Scientist: A glutamate sits on one of the target's helices with leucines around it, a charge in an otherwise greasy patch. The protein is thioredoxin domain-containing protein 17 from Spiruromorpha, and its partner is an 86-residue minibinder.

The target sequence is: MTFNRKKVEGLNELNTLLKDLKCRTVILFSGSKDGGKSWCPDCVQAEPVIEKVIEQIVSSNDTDIDLTFIECAVGPRTCWKDQTNAFRTDQRFKLKEIPTLLDYSNKAKRLSGEQCANELLVKELFLED

The starting binder is: GEAQLRALLADPKFQATVTVTSRWLLANFREEGVTSRDRLAVLIRKELRVRVDRVLKFSGLMTPTEGQFRRIYVLADRIITEVLDE

In silico complex, binder last:
């Protein structure tokens, strides 16, 4: 059983990765990092919660997880604040805020903003049922 | 114990989990063609029991009473009303 992690910067890299999907895919959209830390405070707050949930899921050996987790940086703050930003207009994602945690395989399942710091919600998003 | 269960059920993060999950379930069942309010409520309540039991098992808490489940279902019913009355 595999939990594959990928990191991409920007829509072009994301699109390349999405062309070759092999399993259920969950995407975290966040502000780009400078010196290891995102310019987006909500993203900084959400990151440790998401990592904790991933660790719990992987270590629980509820063993049918075959999932690709993509961390996608949407760019610097100035690019994100531009309402014509490609991530905001792309109909696959319909991003309105970051962080956004999206089940790309079931796009009704998404969390945004402070919801991404709710451990119970993050866990429910990752669990398939 | 029971005090810990009551605290969890009242926790805004838990209540947000119920309401957000209900929105996901509602969207998926409507995509599958379910249109009846009563049938949506039955299906969502059934799924919520499974998810709530999972959360409680992880936390080592007892199973809610039927009265406590009815209070959980109110959150889901509000979501159904919100979405269908739009």
């Amino acid at each position: 059983m595999t939990f594959n992690r990928k990191k991409v910067e920007g829509l072009n890299e994301l699109n390349t990765l999405l062309k070759d999907l092999k399993c259920r895919t969950v995407i975290l959209f966040s502000g780009s990092k400078d010196g290891g830390k995102s310019w987006c405070p909500d993203c900084v707050q959400a990151e440790p919660v998401i990592e904790k949930v991933i660790e719990q899921i992987v270590s629980s050996n509820d063993t049918d997880i075959d999932l690709t987790f993509i961390e996608c940086a949407v760019g610097p703050r100035t690019c994100w604040k531009d309402q014509t930003n490609a991530f905001r207009t792309d109909q696959r994602f319909k991003l309105k805020e970051i962080p956004t945690l999206l089940d790309y395989s079931n796009k009704a399942k998404r969390l945004s903003g402070e919801q991404c710091a709710n451990e119970l919600l993050v866990k429910e998003l990752f669990l398939e049922d | 114990g029971e005090a810990q269960l009551r605290a969890l059920l009242a926790d805004p993060k838990f209540q947000a989990t119920v309401t957000v999950t209900s929105r996901w379930l509602l969207a998926n069942f409507r995509e599958e063609g379910v249109t009846s309010r009563d049938r949506l409520a039955v299906l969502i309540r059934k799924e919520l029991r499974v998810r709530v039991d999972r959360v409680l098992k992880f936390s080592g808490l007892m199973t809610p009473t039927e009265g406590q489940f009815r209070r959980i279902y109110v959150l889901a019913d509000r979501i159904i009303t919100e979405v269908l009355d739009e």

Colleague: That glutamate is the target's Glu124, near its Leu120 and Leu121, and the binder's second and third helices lie against them. All the structures and outcomes here are computed, and none is confirmed by experiment.

Scientist: The first trial puts isoleucine in place of Ala16, on the binder's second helix. What happens?

Colleague: The alanine only grazes the target's Asn118 and Leu121. With the mutation, predicted affinity is lower than for the starting design. Isoleucine grazes the same residues, so the contacts don't explain the loss.

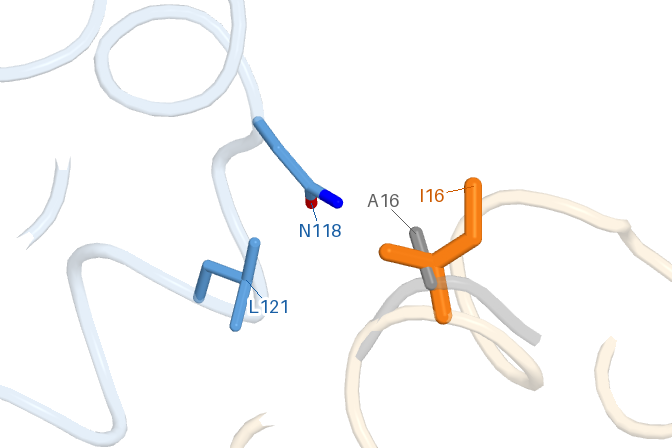
Isoleucine (orange) in place of the binder's Ala16 (gray), with target residues Asn118 and Leu121 in blue. In every panel, a dashed line is a polar contact in that particular model; the description keeps to bonds found in a majority of the models.

Scientist: What about valine in place of Arg54, on the binder's third helix?

Colleague: Arg54 forms salt bridges with the target's Glu124 and Asp129 and rests against its Leu127. The variant is a far poorer predicted binder, with no reliable placement on the target. A short, uncharged side chain presumably cannot stand in for one that reaches those carboxylates.

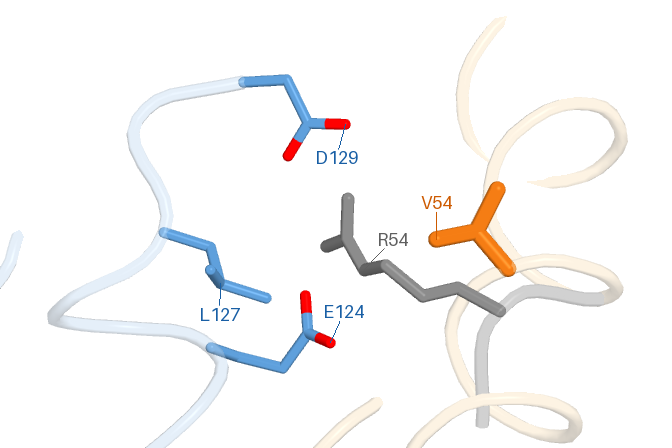
Valine in place of Arg54, overlaid on the earlier pose, with target Glu124, Leu127 and Asp129.

Scientist: And alanine in place of Trp24, on the binder's second helix?

Colleague: The tryptophan lies against target Ala108, Lys109, Leu111, Glu124 and Leu125, and hydrogen-bonds to the Ala108 backbone. Predicted affinity is far lower without it. No trustworthy pose emerges, probably because a methyl group covers so little of the surface the indole occupies.

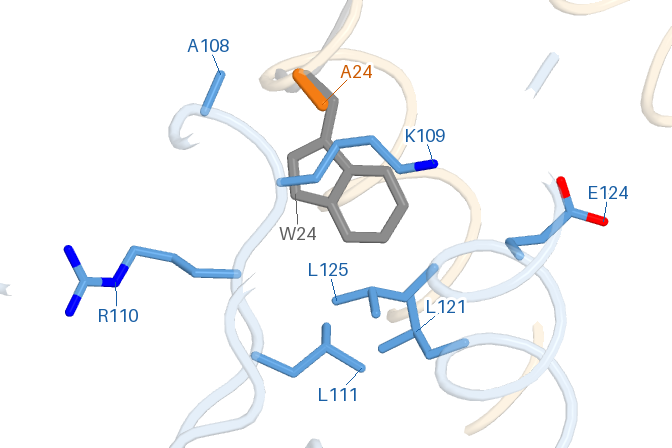
Alanine in place of Trp24, overlaid on the earlier pose, with target residues including Ala108, Leu111, Glu124 and Leu125.

Scientist: How does isoleucine in place of Leu61 fare?

Colleague: Leu61 sits in a binder loop and has no consistent contact with the target. The modelled interface improves, and this becomes the running best. Isoleucine only brushes target Leu120. Elsewhere, binder Thr17 gains contact with target Glu124, while binder Arg51 and Arg54 lose their salt bridges to it and Trp24 loses its hydrogen bond. The binder may settle differently, but these contacts don't account for the gain.

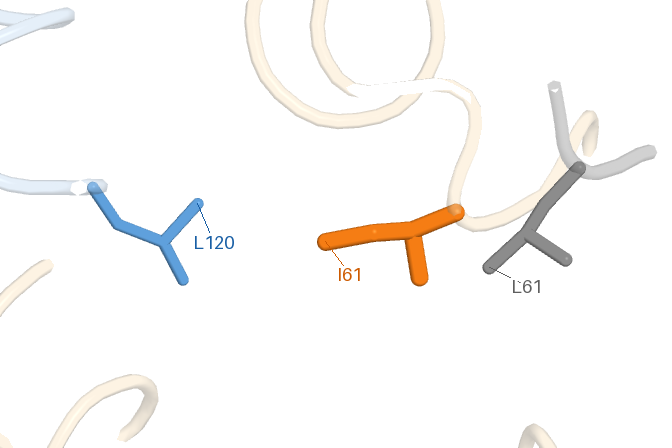
Isoleucine in place of Leu61, with the old binder overlaid on the new pose and target Leu120 drawn.

Scientist: With Ile61 carried forward, what does glutamine in place of Ser59 do?

Colleague: That serine, on the binder's third helix, hydrogen-bonds to target Lys123. The modelled interface deteriorates sharply. Glutamine lacks the bond and merely skims target Leu120, and binder Val55 also loses contact with Lys123. The longer side chain likely puts its polar end out of position.

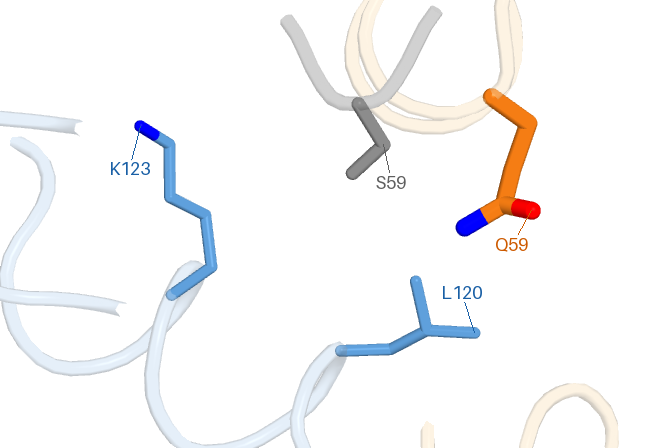
Glutamine in place of Ser59, with target Leu120 and Lys123.

Scientist: On the same binder helix, what about histidine in place of Val55?

Colleague: The valine nestles against target Leu120, Lys123 and Glu124. Histidine makes a much poorer predicted binder. Its placement is too uncertain to read contacts from, but a larger, polar ring may not fit a space that suits a compact hydrophobic group.

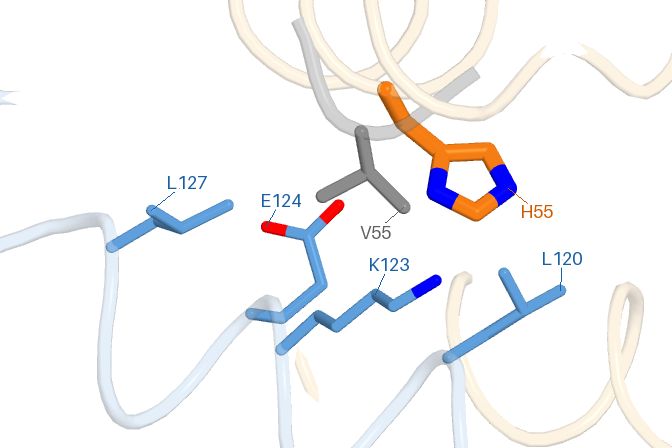
Histidine in place of Val55, overlaid on the earlier pose, with target Leu120, Lys123, Glu124 and Leu127.

Scientist: Back on the binder's second helix, what comes of phenylalanine in place of Thr17?

Colleague: The threonine touches target Leu120, Leu121 and Glu124. Predicted affinity is far higher, making this the running best. Phenylalanine meets the same residues, and its broad ring probably buries the leucines more fully. Binder Lys13 also gains a salt bridge to target Glu119, and binder Trp24 recovers its bond to the target's Ala108 backbone, although some contacts with target Glu128 go.

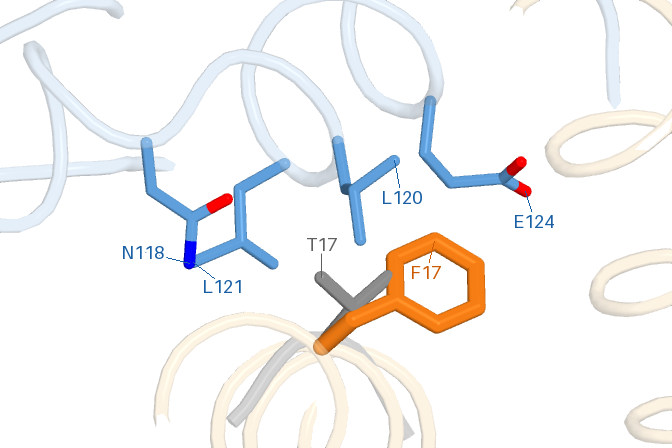
Phenylalanine in place of Thr17, with target Asn118, Leu120, Leu121 and Glu124.

Scientist: So the binder now carries Phe17 and Ile61. What about asparagine in place of Trp24?

Colleague: Here the tryptophan hydrogen-bonds to the backbone of target Ala108 and Arg110 and covers the same patch as before. The variant is a poorer predicted binder than the running best. Asparagine holds no lasting contact with the target, which suggests that hydrogen-bonding ability is of little use here without the indole's reach and bulk.

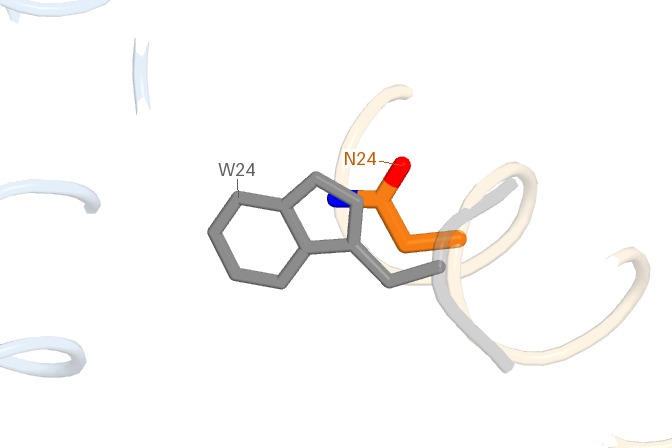
Asparagine in place of Trp24, with the old binder overlaid on the new pose and no target residue near enough to draw.

Scientist: And proline in place of the binder's Phe17?

Colleague: The ring lies across target Leu120, Leu121 and Glu124. With proline, the modelled interface deteriorates greatly. It still touches both leucines but not Glu124, and binder Lys13 and Phe14 lose contacts too. Proline has no backbone amide hydrogen, so it probably distorts the helix as well as covering less surface.

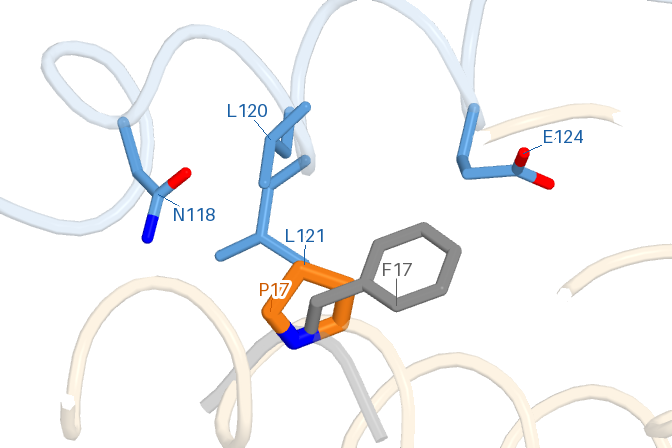
Proline in place of Phe17, with target Asn118, Leu120, Leu121 and Glu124.

Scientist: What about isoleucine in place of Phe17?

Colleague: The same contacts with the target's leucines and Glu124 are at stake, and predicted affinity is lower. Isoleucine keeps those partners, but binder Phe14 comes away from target Leu120, and binder Arg51 loses its packing against Glu124. Hydrophobic character alone seems insufficient to match the ring, whose size or flat shape likely matters.

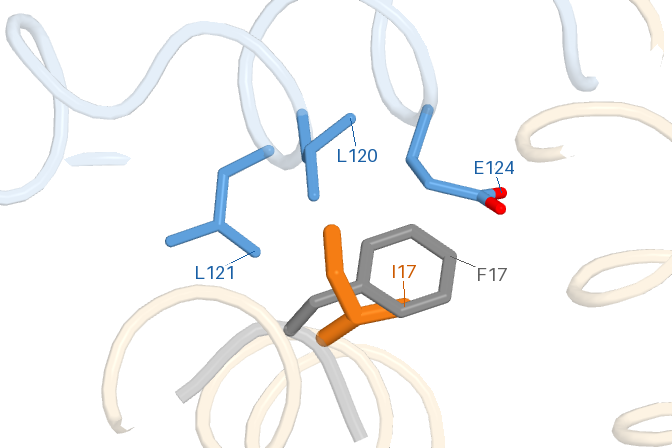
Isoleucine in place of Phe17, with target Leu120, Leu121 and Glu124.

Scientist: Farther along that binder helix, how does serine in place of Asn28 do?

Colleague: The asparagine makes only glancing contact with target Asn106 and Ala108. Predicted affinity is about the same, so the running best stands. Serine has no stable partner on the target, and binder Trp24 loses its bond to the target's Arg110 backbone at no evident cost. Position 28 looks peripheral.

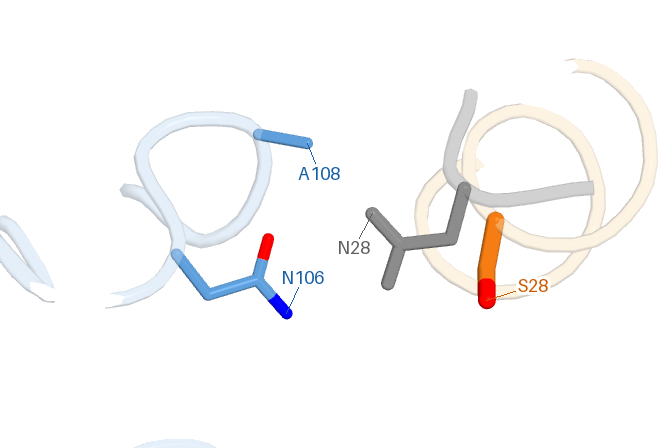
Serine in place of Asn28, with target Asn106 and Ala108.

Scientist: And serine in place of Phe58, on the binder's third helix?

Colleague: This ring rests on the target's Gln56, Ile57, Ser60 and Lys123. The variant is a comparable predicted binder, and the mutation isn't kept. Serine gives up that packing and hydrogen-bonds to Lys123. Either the bond compensates or the ring contributes less than its contacts suggest.

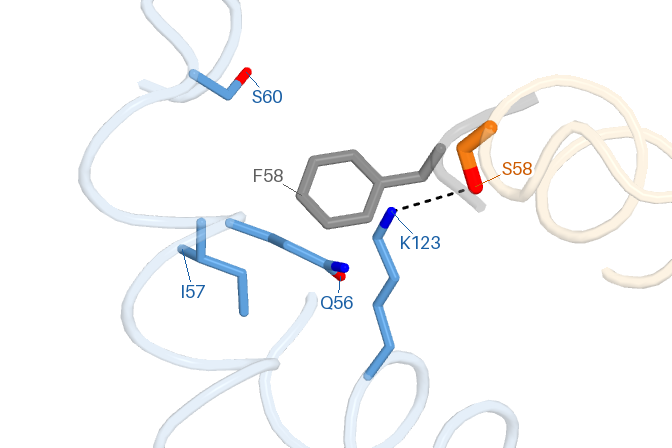
Serine in place of Phe58, with target Gln56, Ile57, Ser60 and Lys123.

Scientist: What does lysine in place of the binder's Asn28 do?

Colleague: Again the starting point is a light touch on target Asn106 and Ala108. The modelled interface holds about level, and the running best is unchanged. Lysine finds no regular partner, which supports the idea that this position lies at the edge of the site.

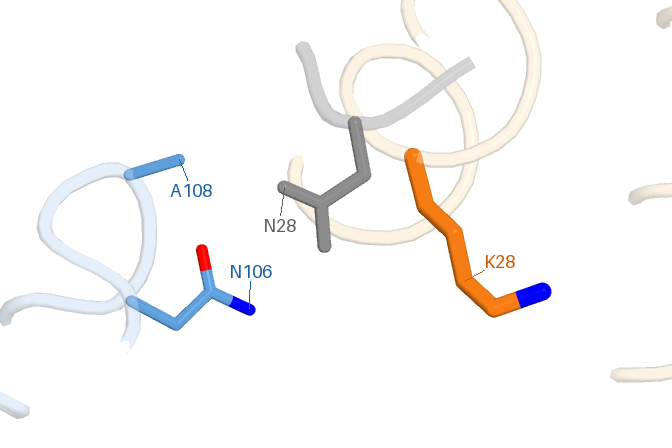
Lysine in place of Asn28, with target Asn106 and Ala108.

Scientist: How about glutamate in place of Lys13, on the binder's second helix?

Colleague: The lysine forms a salt bridge with target Glu119, leans on target Asn118 and shares a backbone hydrogen bond with it. Reversing the charge leaves predicted affinity essentially unchanged, and lysine stays. Glutamate loses the bridge but keeps both Asn118 interactions, so the bridge probably adds little, as is common for ion pairs open to water.

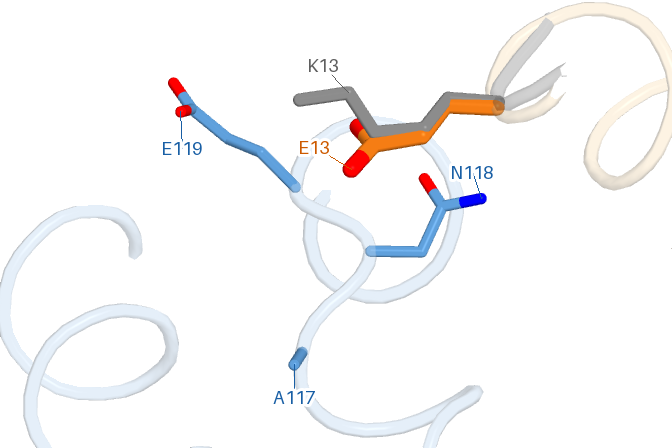
Glutamate in place of Lys13, with target Ala117, Asn118 and Glu119.

Scientist: Next door on the binder, what about aspartate in place of Phe14?

Colleague: Phe14 sits against target Leu120. The result is a far poorer predicted binder. Aspartate hardly reaches the leucine, and salt bridges go elsewhere, including those from binder Arg51 to target Asp129 and binder Arg54 to target Glu124. A small charged group is likely a poor cover for that nonpolar surface.

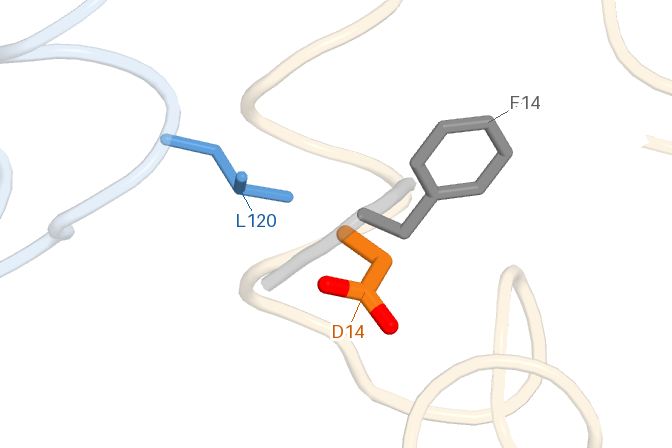
Aspartate in place of Phe14, with target Leu120.

Scientist: And tyrosine in place of Arg51, on the binder's third helix?

Colleague: The arginine pairs with target Glu124 and Asp129, though it also lies near the positive charge of target Lys109. Predicted affinity is much lower. Tyrosine touches target Glu124 and Glu128 and hydrogen-bonds to the latter, while binder Trp24 loses its hold on target Ala108. A neutral hydrogen bond apparently cannot replace the salt bridges in this acidic region.

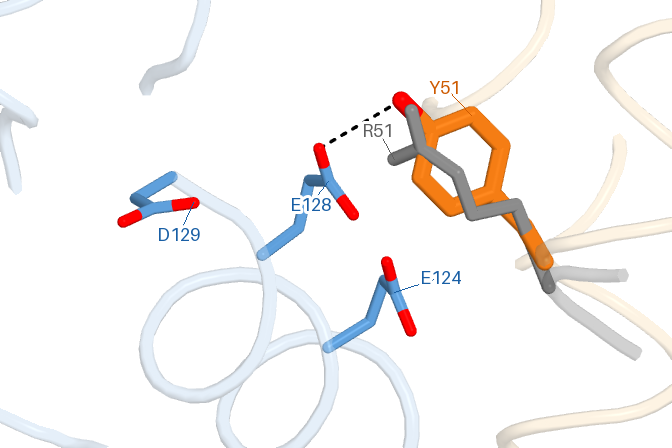
Tyrosine in place of Arg51, with target Glu124, Glu128 and Asp129.

Scientist: What happens with methionine in place of Val20, on the binder's second helix?

Colleague: The valine contacts target Leu121. The modelled interface deteriorates. Methionine still meets that leucine, but binder Trp24 loses some contact with the target's Ala108 and Arg110, and binder Arg51 trades target Asp129 for Glu128. The longer side chain may nudge its neighbours out of position.

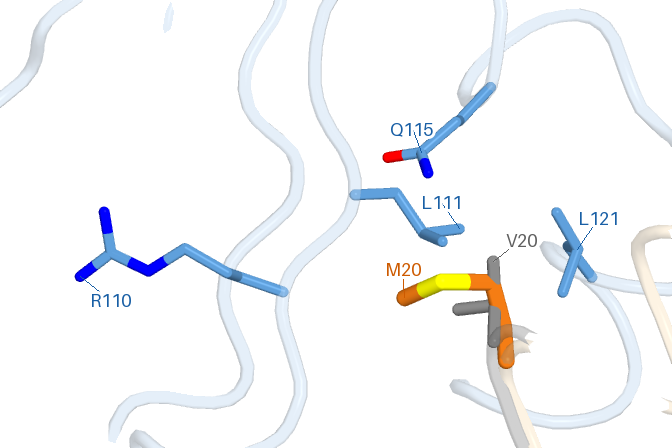
Methionine in place of Val20, with target Arg110, Leu111, Gln115 and Leu121.

Scientist: Which variant ranks highest overall?

Colleague: The one with isoleucine in place of Leu61 and phenylalanine in place of Thr17. It is a far better predicted binder than the start, and its interface is modelled with confidence.

Its sequence is: GEAQLRALLADPKFQAFVTVTSRWLLANFREEGVTSRDRLAVLIRKELRVRVDRVLKFSGIMTPTEGQFRRIYVLADRIITEVLDE

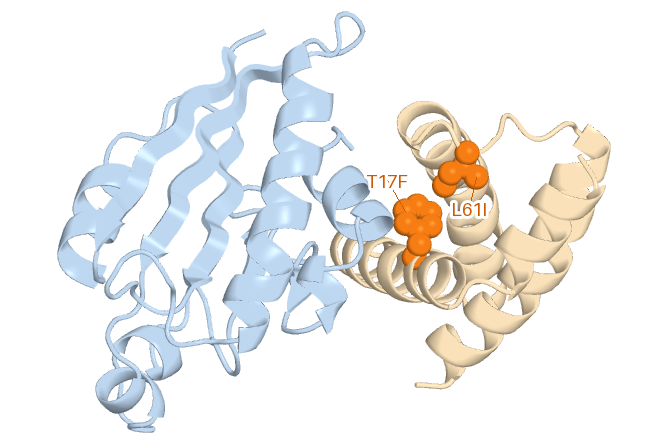
The whole final complex, with the target pale blue, the binder pale orange, and binder Phe17 and Ile61 as orange spheres.

Scientist: So what does this target want from a binder?

Colleague: The predictions favor hydrophobic cover for the target's Leu120 and Leu121, from phenylalanines at binder positions 14 and 17 and compact valines at 20 and 55. They favor tryptophan at 24, where it spans target Leu111 and Leu125 and reaches the nearby backbone. Arginines at binder positions 51 and 54 supply long, positive side chains for the acidic stretch from target Glu124 to Asp129, and a small serine at 59 suits target Lys123. Isoleucine is preferred to leucine at 61, for reasons the contacts leave unclear.

Binder positions 13, 28 and 58 tolerate the mutations tried. What the predictions disfavor is extra bulk at 16, 20, 55 or 59, proline in the helix at 17, smaller substitutes for the rings at 14, 17 and 24, and loss of either arginine facing the target's Glu124.